The target is a bacterial trans-hexaprenyltranstransferase.

Target sequence: MEKMRMFGEKIGIAFQIKDDMFDFGTDDVGKPLGIDIKEKKVTLPLIYVLNHAESSEKKRMMSMVKNHNDDPKKIAEIISFVKSNGGLQYAQTQMEKYQQAAFDILNTFPPSEARTGLEQLVRYTTERNK

Starting minibinder: PTLEEQRDAYIDEFAEIALEYIAAIDEAARTAKGRREARRLGRREQNKALRRVLRLLRKNRGTIRALARRL

Structure prediction before any mutation:
């Protein structure tokens, strides 16, 4: 039971990081971007690049998120800022960290069809493009 | 409810889904009348578990996002 609770926690975090990445686009595009930005939700890729930006650029981007969140040109600029400054790469690394933690927990159980199925479930929830 | 109470609730529900899935796969292995039926039942149970997990995770996005920020 405790291991299954830990497993659930890790997969949930990995899932949410992957879900947050979709706001900025992936190679498999075709859906609206910037929905979280439009709702003023600051997610991991944006948090990372803001924390590593120069003070003036951070202030400028924060103002755009707060005051121009409905402006498509500003949303596109925020997305470009995140993509150009490594936000998606960082988020992918963090997602993989939690995904691996989930696999590590499963690997403490004996091999079985159920374990293999749970491994596939981890991949379906964290490696999908939608 | 507190953030920790919200975390515990969704994690407990996740554990229940996972344990029910494991039991269902074991039951399919014991009762299937052939390899084709075992695979059919296995795929059915996996799809059911996946839908339940996705629903649970999406329902708890706010809680999970808050927990991720603390890490």
């Amino acid at each position: 039971m405790e291991k299954m609770r830990m497993f659930g926690e890790k997969i949930g975090i990995a899932f949410q990081i992957k879900d947050d990445m979709f706001d900025f686009g992936t190679d498999d595009v075709g859906k609206p971007l910037g929905i979280d930005i439009k709702e003023k939700k600051v997610t991991l890729p944006l948090i990372y690049v803001l924390n590593h930006a120069e003070s003036s650029e951070k202030k400028r981007m924060m103002s755009m998120v707060k005051n121009h969140n409905d402006d498509p040109k500003k949303i596109a600029e925020i997305i470009s800022f995140v993509k150009s400054n490594g936000g998606l790469q960082y988020a992918q690394t963090q997602m993989e960290k939690y995904q691996q933690a989930a696999f590590d927990i499963l690997n403490t159980f004996p091999p079985s069809e159920a374990r293999t199925g749970l491994e596939q479930l981890v991949r379906y929830t964290t490696e999908r493009n939608k | 409810p507190t953030l920790e109470e919200q975390r515990d609730a969704y994690i407990d529900e996740f554990a229940e889904i996972a344990l029910e899935y494991i039991a269902a796969i074991d039951e399919a292995a014991r009762t299937a009348k052939g390899r084709r039926e075992a695979r059919r039942l296995g795929r059915r149970e996996q799809n059911k578990a996946l839908r339940r997990v996705l629903r649970l995770l999406r329902k708890n996005r706010g809680t999970i996002r808050a927990l991720a920020r603390r890490l």

Every structure and every change in binding here is a prediction, not a measurement.

## R69L

Binder R69 hydrogen-bonds to the backbone of target V42 and rests against I47. How would R69L fare against the starting design?

Likely better, so it becomes the incumbent. Leucine gives up the hydrogen bond but keeps I47, which suggests this spot suits a nonpolar side chain.

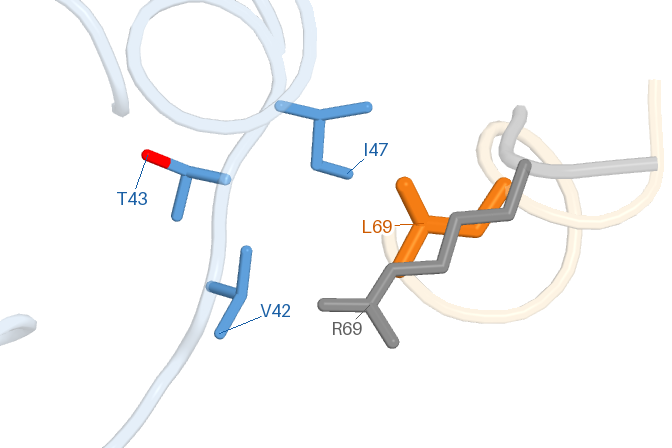
R69L, with the old side chain gray, the new one orange, and target V42, T43 and I47 blue. Each close-up shows one of several predicted models, with close polar atoms joined by dashes; the description keeps to bonds found in a majority of the models.

## D12K, L57M and R58K

Binder D12 forms a salt bridge with target R5, while L57 and R58 touch target F15. Are D12K, L57M and R58K together a gain or a loss?

A predicted loss, and the incumbent stays. M57 adds target I11, but K58 only grazes F15, and binder positions 8 and 12 both lose their bridges to R5. The charge reversal may be responsible, though it is not tested alone.

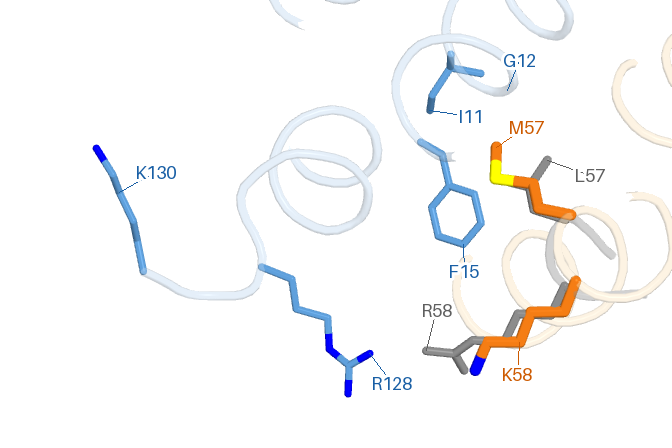
L57M and R58K with target I11, F15 and R128.

## Q46Y

Binder Q46 hydrogen-bonds to target Q120 and the backbone of G117. Does Q46Y leave affinity unchanged?

No, predicted affinity rises, and the substitution is kept. Tyrosine lies against target G117, Q120 and L121. Glycine leaves room on a helix surface, and covering it with a ring probably outweighs the lost hydrogen bonds.

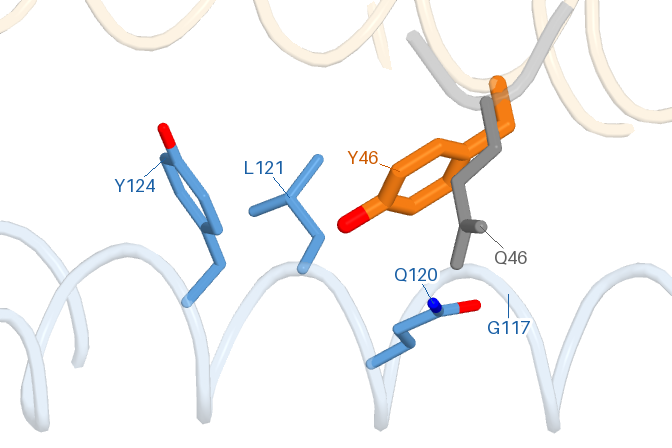
Q46Y with target G117, Q120, L121 and Y124.

## L50P

L50, in the binder's second helix, leans on target Y124. How would L50P compare with the incumbent?

Likely far worse, so leucine stays. Proline touches target L121 and Y124, but the binder's first helix loses contacts with target M4 and E9. Lacking a backbone amide hydrogen, proline plausibly distorts its helix and unsettles the wider fit.

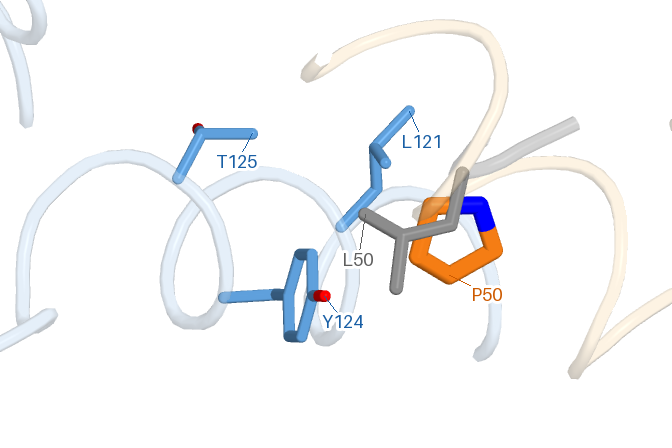
L50P with target L121, Y124 and T125.

## R65S

Binder R65 forms salt bridges with target D20 and D36, and touches Q16 and T43. Would you call R65S a gain or a loss?

Seemingly neither, and the incumbent stands. Of those partners, serine keeps only Q16. Perhaps the bridges are offset by arginine's closeness to the positive target K41.

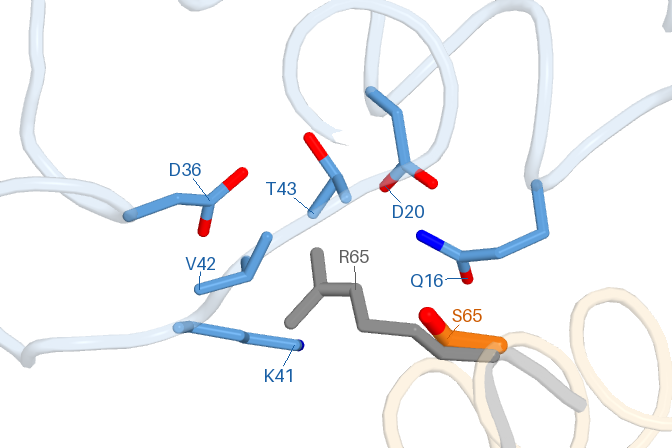
R65S with target Q16, D20, D36, K41 and T43.

## Y46V

Binder Y46 covers target G117, Q120 and L121. Does affinity survive Y46V?

No, it is predicted to drop sharply, and tyrosine stays. Valine merely brushes G117 and Q120. It is probably too short to span a gap that glutamine and tyrosine both cross, and its branched shape is less suited to a helix.

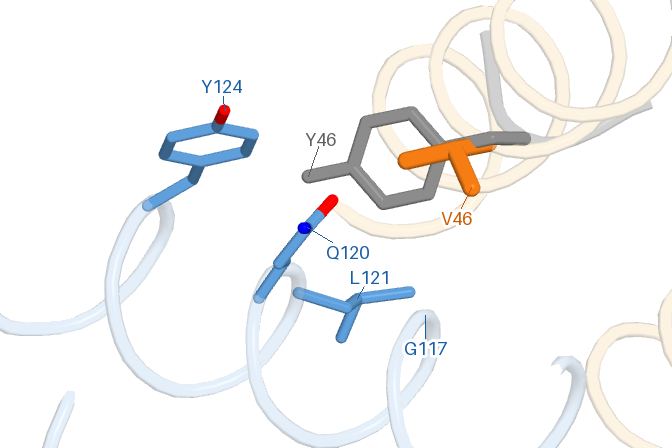
Y46V with target G117, Q120, L121 and Y124.

## A68I

A68, late in the binder's second helix, scarcely reaches target I13. Were the binder to carry A68I, how would it fare?

Likely better, and this mutant becomes the incumbent. Isoleucine nestles among target I13, Q16, I17 and L44, apparently filling a largely hydrophobic space that alanine leaves open.

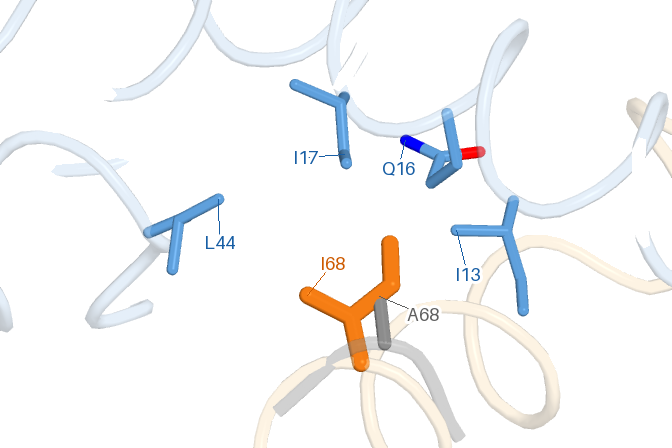
A68I with target I13, Q16, I17 and L44.

## I64L

Binder I64 sits against target G12 and Q16. Is I64L a gain or a loss?

Seemingly a wash, so it is not adopted here. Leucine meets the same residues, as one might expect from its similar size and chemistry.

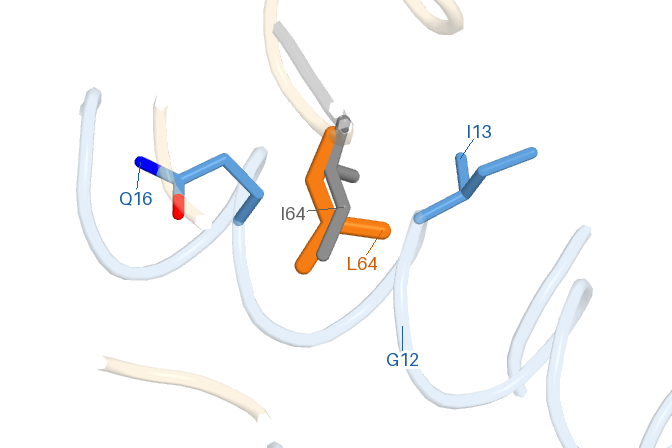
I64L with target G12, I13 and Q16.

## L19N, I64L and L71Q

Binder L19 touches target M1 and M4, I64 meets target G12 and Q16, and the terminal L71 contacts target I13 and Y98. Do L19N, I64L and L71Q together leave affinity where it was?

No, computed affinity increases, and all three carry forward. L64 keeps the same partners, N19 hardly touches its own, and Q71 has no lasting contact, which does little to explain the gain. Since I64L alone is neutral, the other substitutions or the combination presumably matter.

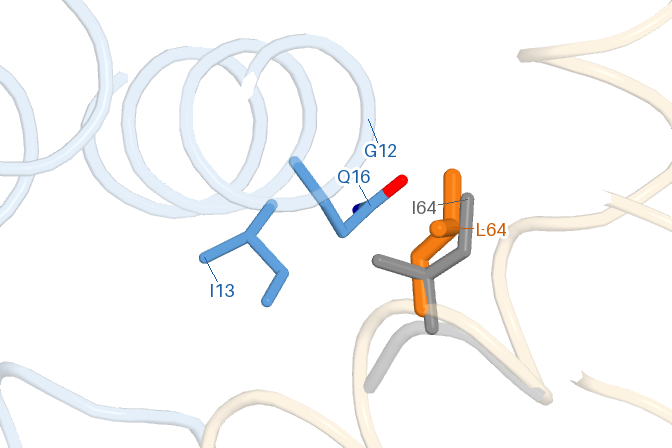
I64L with target G12, I13 and Q16.

## F14N

F14, in the binder's first helix, lies over target F7, G8 and I11. How would F14N fare against the incumbent?

Likely far worse, so phenylalanine stays. The mutant cannot be placed on the target with confidence, leaving its contacts unknown. A small polar amide probably cannot replace a ring on this nonpolar patch.

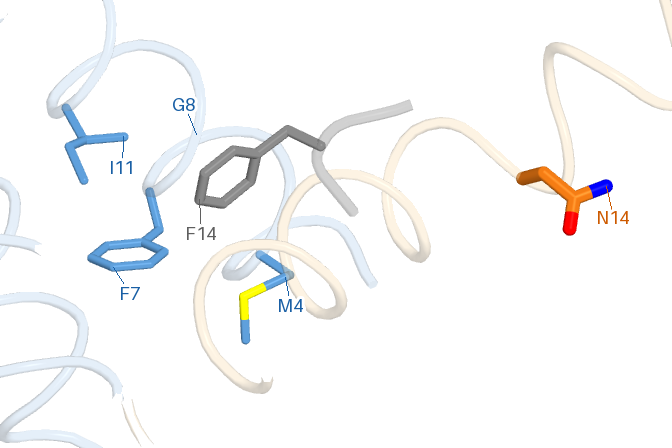
F14N, laid onto the incumbent's pose, with target M4, F7, G8 and I11.

## D8E

Binder D8 pairs with the charge of target R5. In your view, does D8E help or hurt?

Seemingly neither, and aspartate stays. Glutamate makes the same salt bridge, suggesting that the extra length is easily accommodated.

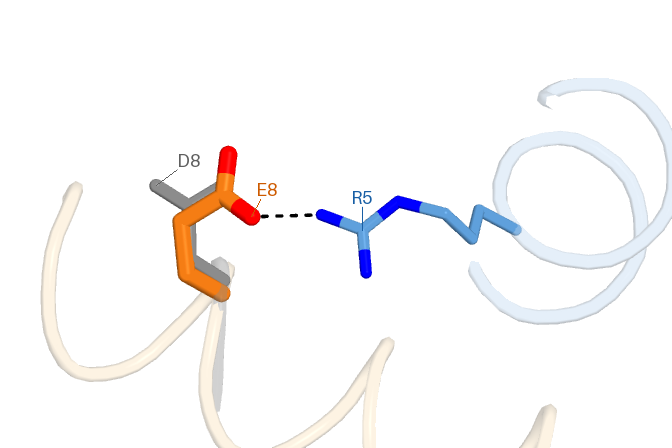
D8E with target R5.

## R7N

Binder R7 lies against target E9 and forms a salt bridge with it. Does R7N leave affinity intact?

Yes, predicted affinity holds, and the incumbent remains. Asparagine makes only glancing contact with E9, so the bridge appears to contribute little.

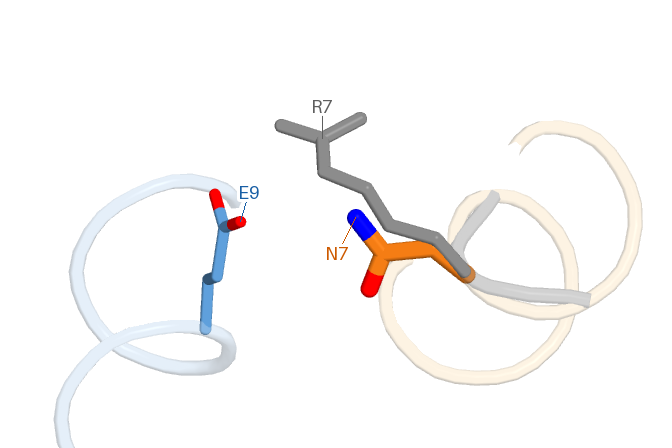
R7N with target E9.

## I11R

Binder I11 rests against target R5 and E9. How would the binder do with I11R?

Likely on par with the incumbent, which stays. Arginine keeps both contacts and bridges to E9, while binder R7 loses its own bridge. That loss and repulsion from R5 may cancel any benefit.

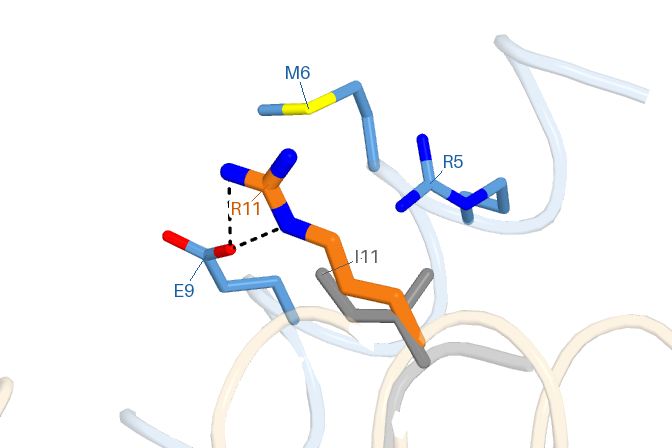
I11R with target R5, M6 and E9.

## I11M

Take binder I11 again, beside target R5 and E9. Is I11M a gain or a loss?

Seemingly a wash, so isoleucine stays. Methionine keeps both neighbors and reaches target M6, evidently without adding much useful packing.

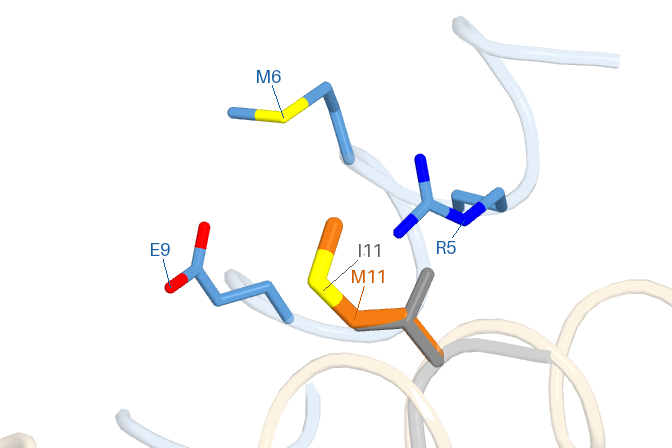
I11M with target R5, M6 and E9.

## I11E

Now put an acid where binder I11 meets target R5 and E9. Does I11E preserve affinity?

Yes, as modelled, and the incumbent is unchanged. Glutamate bridges to R5 but sits near the negative E9. With opposite charges side by side on the target, either charge on the binder probably buys both attraction and repulsion.

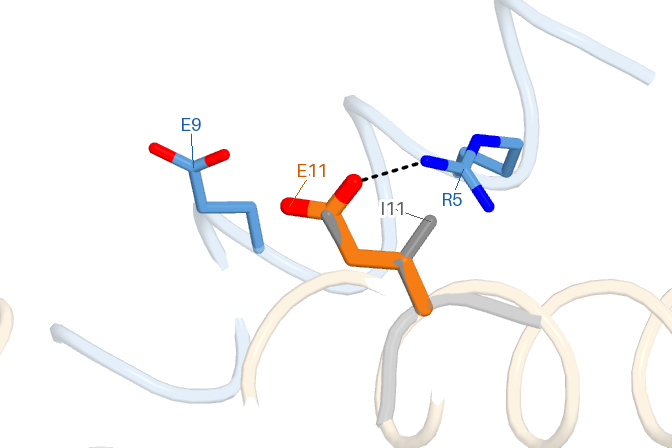
I11E with target R5 and E9.

## I11S, L57T and L67S

Binder I11 touches target R5 and E9, L57 touches target F15 and T125, and L67 touches target I13. How would a mutant with I11S, L57T and L67S fare?

Likely worse, and none is kept. S11 retains R5, T57 retains F15 and S67 retains I13, but their contacts with E9 and T125 go. Smaller polar side chains presumably bury less nonpolar surface, though no single substitution can be blamed.

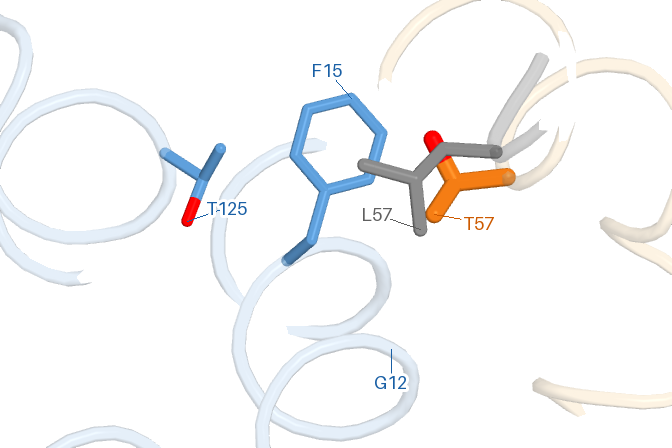
L57T with target G12, F15 and T125.

## I11M, N19F and I25V

Along the binder's first helix, I11 meets target R5 and E9, N19 skims target M1 and M4, and I25 contacts target E113 and A114. Do I11M, N19F and I25V add up to a gain or a loss?

Seemingly neither, so the incumbent holds. M11 adds target M6, F19 settles against M1 and M4, and V25 keeps the same partners. The extra packing may be worth little, or opposing effects may cancel.

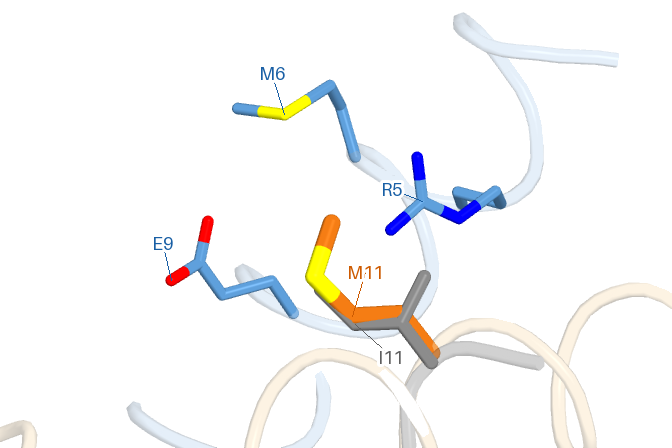
I11M with target R5, M6 and E9.

## What this target wants

The best design overall carries L19N, Q46Y, I64L, A68I, R69L and L71Q, and is predicted to bind far better than the start.

Its sequence: PTLEEQRDAYIDEFAEIANEYIAAIDEAARTAKGRREARRLGRREYNKALRRVLRLLRKNRGTLRALILRQ

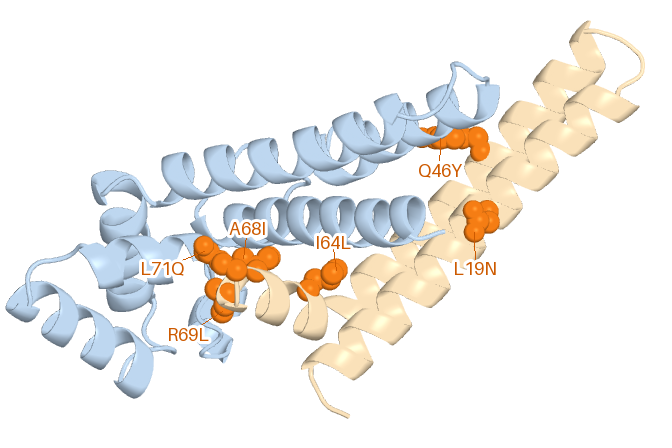
The final complex, with the target pale blue, the binder pale orange, and side chains that differ from the start as orange spheres.

The predictions favor nonpolar packing from both binder helices. They prefer aromatic rings at binder positions 14 and 46, over target G8 and G117, a bulky aliphatic side chain at 68 among target I13, I17 and L44, and leucine at 69 against target I47. Leucine suits binder position 50, and either leucine or isoleucine serves at 64. Evidence for leucines at 57 and 67, an acid at 12, and polar residues at 19 and 71 comes only from combined substitutions.

Binder positions 7, 11 and 65 look tolerant, and 8 accepts either acid, so an extra salt bridge or contact need not improve predicted binding. The predictions weigh most heavily against proline within the helix at 50, a small polar residue at 14, and a short branched one at 46.